The starting design is an 85-residue minibinder that rests two of its helices, 1 and 4, against helices and loops of a VWFA domain-containing protein from Clupeocephala. All structures and binding effects here are computed, not measured.

Target: MRLISAVLLLSSVCSAQFQQCDREAGKPYRDCPVDVYIVLDTSESVALRYKPYGSLVDRIKKFTLDFADQLNSRHFGCARDLVWSLGVLHYSDEVKIVSELTSMGETIEKDRLKKAVQEIRYIGKGTHTDCAISAATGQLITGSPLHGNKYMVVVTDGHPFDGYKEPCGGISYAVSEARGMDIKIFAVAITPAHMDIRLSAIASDIPYVYNLTATSNDPRLVRNTIDTIVSLIYKDSEDLCCSYECKVNIFSF

Starting design: MSEQQRKENEEEVEALNAWLRLLMKGEVNKMYEEIKNYKGPGQENAKKLKKKAQELVDAGDDEEKRNRSTRAAQHLLLKFLKKRR

Predicted complex (target, then binder):
Amino acid sequence: MRLISAVLLLSSVCSAQFQQCDREAGKPYRDCPVDVYIVLDTSESVALRYKPYGSLVDRIKKFTLDFADQLNSRHFGCARDLVWSLGVLHYSDEVKIVSELTSMGETIEKDRLKKAVQEIRYIGKGTHTDCAISAATGQLITGSPLHGNKYMVVVTDGHPFDGYKEPCGGISYAVSEARGMDIKIFAVAITPAHMDIRLSAIASDIPYVYNLTATSNDPRLVRNTIDTIVSLIYKDSEDLCCSYECKVNIFSF
Amino acid sequence: MSEQQRKENEEEVEALNAWLRLLMKGEVNKMYEEIKNYKGPGQENAKKLKKKAQELVDAGDDEEKRNRSTRAAQHLLLKFLKKRR
Repeated sequence: MRLISAVLLLSSVCSAQFQQCDREAGKPYRDCPVDVYIVLDTSESVALRYKPYGSLVDRIKKFTLDFADQLNSRHFGCARDLVWSLGVLHYSDEVKIVSELTSMGETIEKDRLKKAVQEIRYIGKGTHTDCAISAATGQLITGSPLHGNKYMVVVTDGHPFDGYKEPCGGISYAVSEARGMDIKIFAVAITPAHMDIRLSAIASDIPYVYNLTATSNDPRLVRNTIDTIVSLIYKDSEDLCCSYECKVNIFSF
Repeated sequence: MSEQQRKENEEEVEALNAWLRLLMKGEVNKMYEEIKNYKGPGQENAKKLKKKAQELVDAGDDEEKRNRSTRAAQHLLLKFLKKRR
């Protein structure tokens, strides 16, 4: 009896161990924002690589839709909930915002984002990856709360093709800008054949580029890519969120 | 860090974020006017940003100047945001 009671009390105290938050006094600290921006290469080299033309673009759109469906809220052990937001842009010689950061916890908002993704058409010219990364950085910084965990998923073939330029300072510069703002970058090959050492220059670290592909003749590779990205984000964001100075008074619930 | 310094940093971050949002929307004239009229903390930074915002306004339809000036303005905004966050 006494030993069982002590264990129950310790479990309750451990659940309430978090202290003071940066939030307004008297409000419960509820959420761990996790914000992801998907950057889709829809250049002419992607759109015209395989026949029927545009089929590869359709497959990276499907990857994006499937990715959005895997962003499920979870409860962390520090009494905070993971709250996903997703944004999408695509690029060639222009950068087009498909959806600003949108909550994935609301069906209406998720469906609006998915409709916008389905309406993507390839732009055609050039491959201004540096401009696209720079634009996604701006979107994440302006659209994410101060304490939000920020991630970018760049889907590209990794090789310069016809019309490639660096009008926004170059990929190394754009990546350094994003990483300097604490944005972690995944680099995803469009197909397994596009897995290339140059994608490592985009990614924040080796696990953020290792065996990641948005399309494949083997659908398990695509599913494994999504699962890997989501699992890495979940683990990373839990560590960051639960390490913040955050006070939770269990008796105030 | 003092409470006054924390308050000033938060006020400057709020302004920098507001200007970055305007830049992302392409509202460069509005961004310029807001920087020009800004009277809060970080006036030295605001003067540098005003110069970049003026260059954006002056670029008009010149795509190369507009792209170059947008990159420069964004980079500077992010640099100042990093120092205050």

On helix 1, L20, R21 and M24 cover target G138, I141 and T142. On helix 4, L78 nestles against target I141, E177 and M181, while Q74, H75 and K82 supply hydrogen bonds. Each variant is built on and compared with the template, the best design so far.

## R21Y

Q: What does R21Y do on helix 1?

A: The modelled interaction gets weaker. Arginine lies against target T142, and a rigid ring may fit there less easily, though the variant cannot be placed reliably.

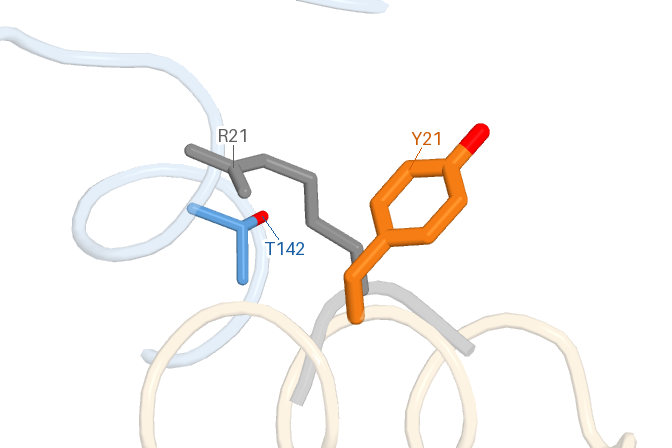
R21Y beside target T142, with the old side chain gray, the new one orange and target residues blue. Dashes in these pictures mark polar contacts in a single prediction; the text follows the consensus of the predictions, so the two can differ.

## L20F

Q: How does L20F, next door, fare?

A: It comes out behind in the prediction. Leucine makes nonpolar contact with target I141 and T142. Phenylalanine's placement is uncertain, leaving the cause open.

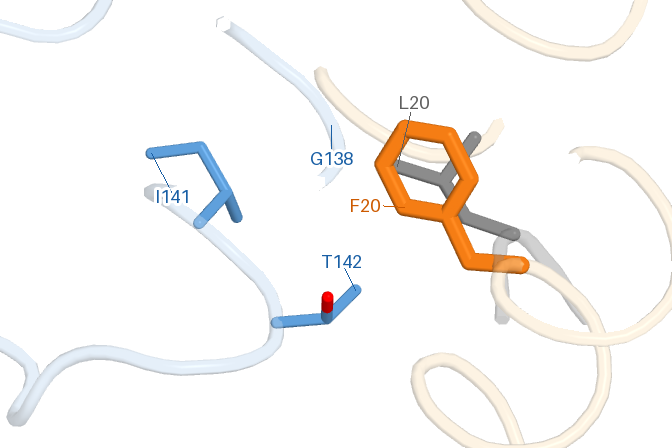
L20F with target G138, I141 and T142.

## K82Y and R85M

Q: What about K82Y on helix 4 with R85M in the terminal loop?

A: The pair is expected to hurt greatly. K82 hydrogen-bonds to the backbone of target G180, and R85 touches target L146 and M181. The variant has no dependable pose, and the two effects are not separated here.

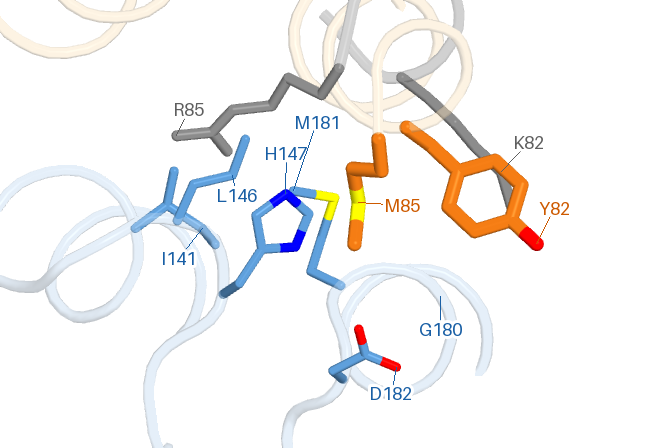
K82Y and R85M near target L146, G180, M181 and D182.

## R71Y and K82L

Q: What happens with R71Y and K82L on helix 4?

A: They are computed to be highly unfavorable. R71 meets target C168, and leucine cannot reproduce K82's side-chain hydrogen bond. Either change could matter, but the new contacts are unresolved.

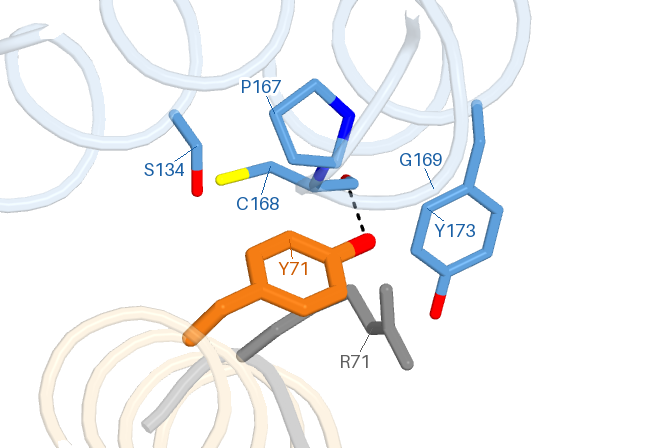
R71Y near target P167, C168 and Y173.

## L20W

Q: How does helix 1 take L20W?

A: This variant is expected to be a much weaker binder. Tryptophan's double ring may not fit leucine's place beside target I141 and T142, although no trustworthy pose confirms this.

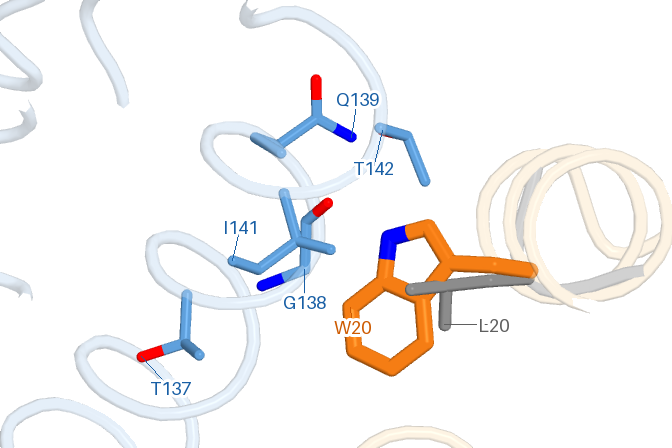
L20W laid onto the earlier pose, near target G138, I141 and T142.

## R84F

Q: What follows from R84F at the end of helix 4?

A: The modelled interaction gets much stronger, and this becomes the template. Arginine has no consistent partner, whereas phenylalanine grazes target L146 and H147. Binder M24 also gains contact with target Q139. A nonpolar ring plausibly suits the leucine nearby, but such light contacts hardly explain so large a gain.

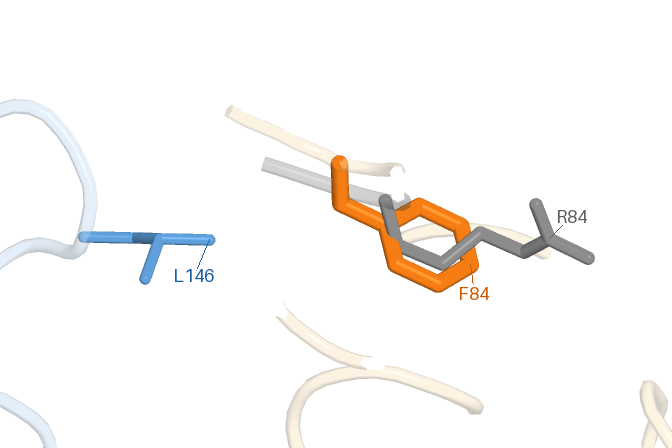
R84F beside target L146, with the old binder laid onto the new pose.

## R68E and R85M

Q: How does R68E on helix 4 combine with the terminal R85M?

A: The pair comes out far ahead in the prediction, and both carry forward. Position 68 has no stable target contact either way. Methionine keeps arginine's packing against target L146, M181 and D182, without the salt bridge to D182. Binder V13 and L81 now reach target L146 too. Better nonpolar coverage or the shift in charge could contribute, so neither substitution alone gets the credit.

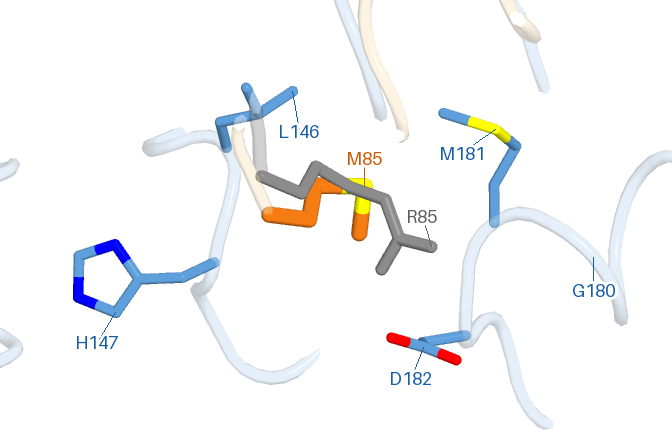
R85M among target L146, M181 and D182.

## R21S and L78I

Q: What comes of R21S on helix 1 with L78I on helix 4?

A: Together they are expected to hurt. The short serine loses arginine's hydrogen bond to the backbone of target T142. Isoleucine keeps leucine's partners, but binder Q74 loses target E177 and binder L81 loses target L146. These losses may outweigh a new hydrogen bond from binder H75 to target Y173.

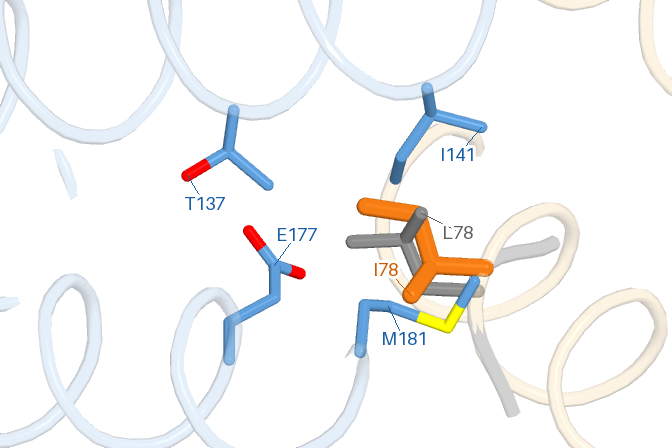
L78I with target T137, I141, E177 and M181.

## R21F

Q: Where does R21F on helix 1 rank?

A: It falls far behind in the prediction. Phenylalanine only brushes target T142 and cannot donate arginine's hydrogen bond. The binder shifts, losing some packing at target E177 and L146, which suggests that R21 helps hold it in register.

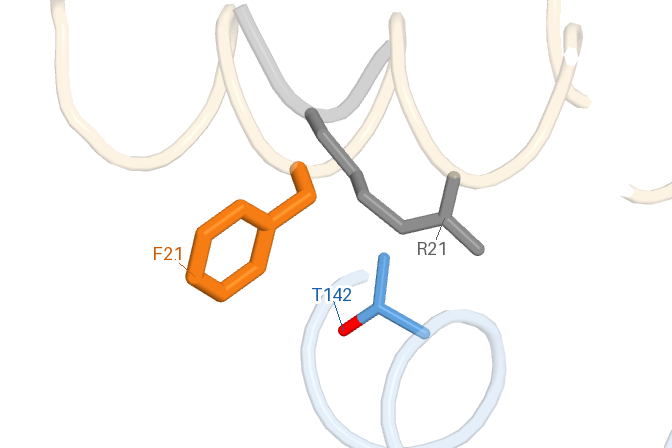
R21F next to target T142.

## N67M

Q: What is the effect of N67M on helix 4?

A: Predicted binding is essentially unchanged, so the template stays. Methionine rests on target P167, which asparagine only skims. Elsewhere, a hydrogen bond to target Y173 appears while some packing at target E177 goes, perhaps an even trade.

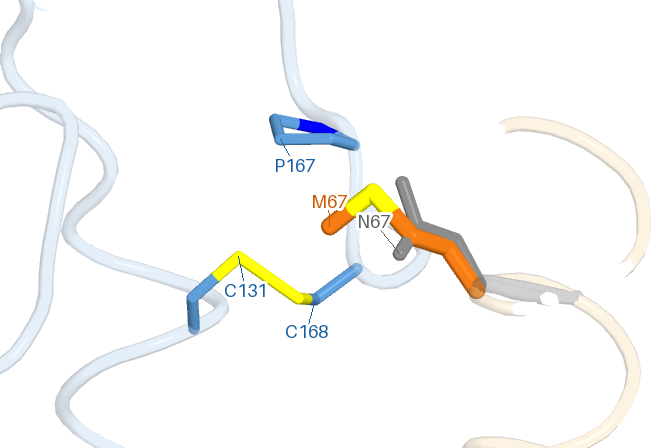
N67M near target C131, P167 and C168, with the old binder laid onto the new pose.

## M24Q

Q: How does M24Q on helix 1 compare?

A: It comes out about level in the prediction and is not kept. Glutamine retains contact with target G138 and hydrogen-bonds to target Q139, where methionine simply packs. The cost of taking an amide out of water may cancel that benefit.

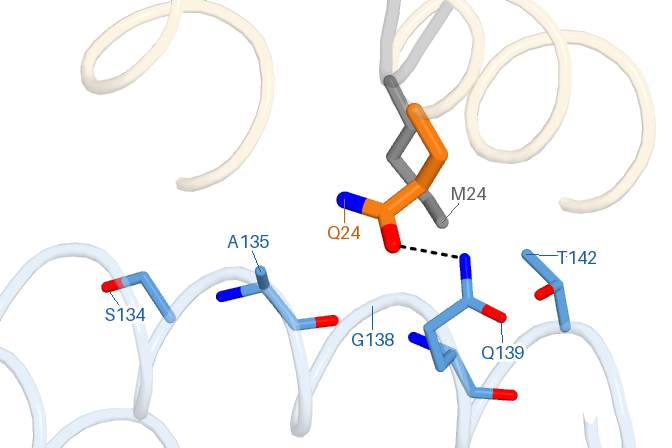
M24Q with target G138, Q139 and T142.

## Q74Y and L81R

Q: What do Q74Y and L81R do on helix 4?

A: The modelled interaction gets much weaker, with no reliable pose. The substitutions remove an amide that hydrogen-bonds to target S134 and E177, and put a charge where leucine meets target L146. Either could be costly.

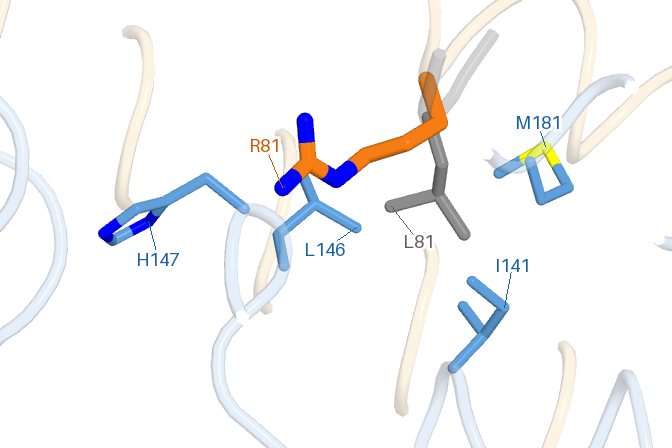
L81R laid onto the earlier pose, near target I141, L146 and M181.

## K82Q

Q: And K82Q, late in helix 4?

A: It is computed to be unfavorable. Glutamine preserves the hydrogen bond to target G180 and contact with target M181, but loses the salt bridge to target D182. Lysine's positive charge therefore seems useful.

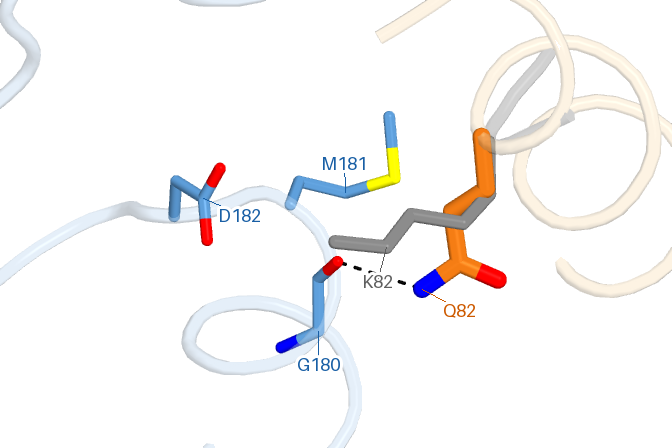
K82Q beside target G180, M181 and D182.

## N17K

Q: What does N17K change on helix 1?

A: The variant is expected to be a stronger binder and becomes the template. Asparagine scarcely reaches target I141 and T142. Lysine lies along target T142 and L146 and hydrogen-bonds to the backbone of target S144. Its long hydrocarbon stem and amine tip appear to suit this mixed surface.

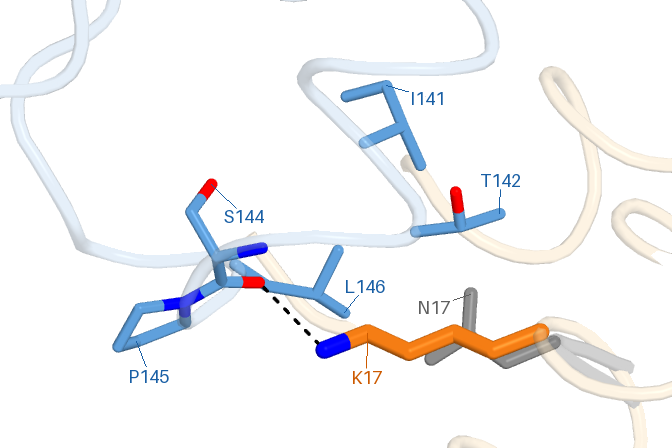
N17K with target T142, S144 and L146.

## L20Y

Q: How does L20Y on helix 1 turn out?

A: The prediction is roughly a tie, and leucine stays. Tyrosine extends contact from target T142 to G138 and I141, but hydrogen bonds elsewhere to target S134 and H147 disappear. A ring can evidently fit here, at least in this template.

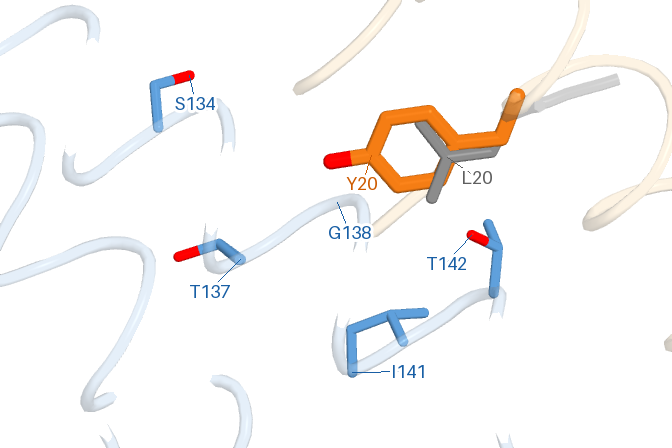
L20Y against target G138, I141 and T142.

## L81M

Q: What results from L81M on helix 4?

A: It is computed to be about neutral and is not adopted. Methionine keeps contact with target L146 and adds target I141, while binder K82 loses its salt bridge. Both nonpolar side chains seem acceptable.

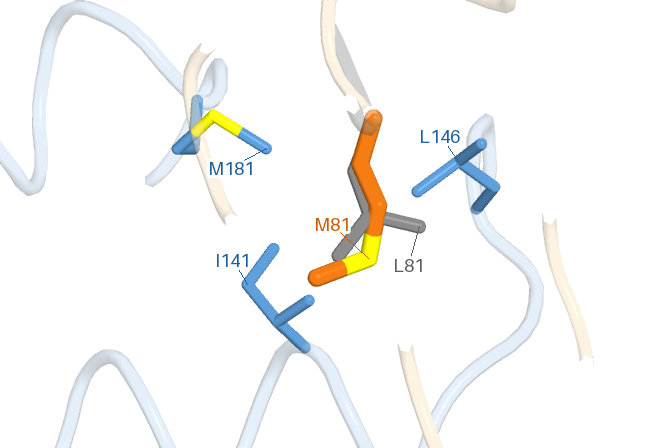
L81M among target I141, L146 and M181.

## M24Q and N67E

Q: What if M24Q on helix 1 accompanies N67E on helix 4?

A: The modelled interaction holds about steady, leaving the template unchanged. Glutamine trades contact with target T142 for hydrogen bonds to target A135 and Q139, and glutamate settles against target P167. The added contacts bring no clear predicted benefit.

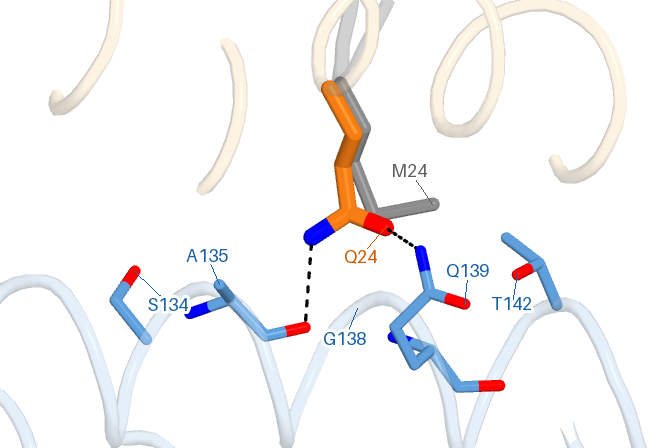
M24Q near target A135, G138 and Q139.

## What the target wants

The best design carries N17K, R68E, R84F and R85M, and comes out far ahead of the start in the prediction.

Final design: MSEQQRKENEEEVEALKAWLRLLMKGEVNKMYEEIKNYKGPGQENAKKLKKKAQELVDAGDDEEKRNESTRAAQHLLLKFLKKFM

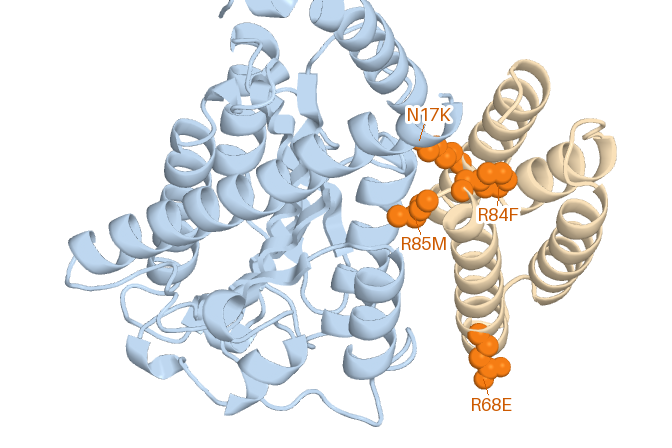
The final complex, with the target pale blue, the binder pale orange and side chains that differ from the start as orange spheres.

The predictions favor nonpolar cover around target I141, L146 and M181, supplied by binder V13, L78, L81 and M85, with F84 alongside. They also favor long, positively charged side chains at binder positions 17, 21 and 82. These hydrogen-bond to the target backbone, and K82 also pairs with target D182. Binder Q74 offers an amide to target S134 and E177, though its contribution is not isolated.

Binder positions 24 and 67 tolerate the alternatives tried, and position 20 accepts leucine or, in a later template, tyrosine. The predictions argue against aromatic rings at 21, removing the charge at 82 and, in the starting design, phenylalanine or tryptophan at 20. They also disfavor tyrosine at 74 combined with arginine at 81, and serine at 21 combined with isoleucine at 78.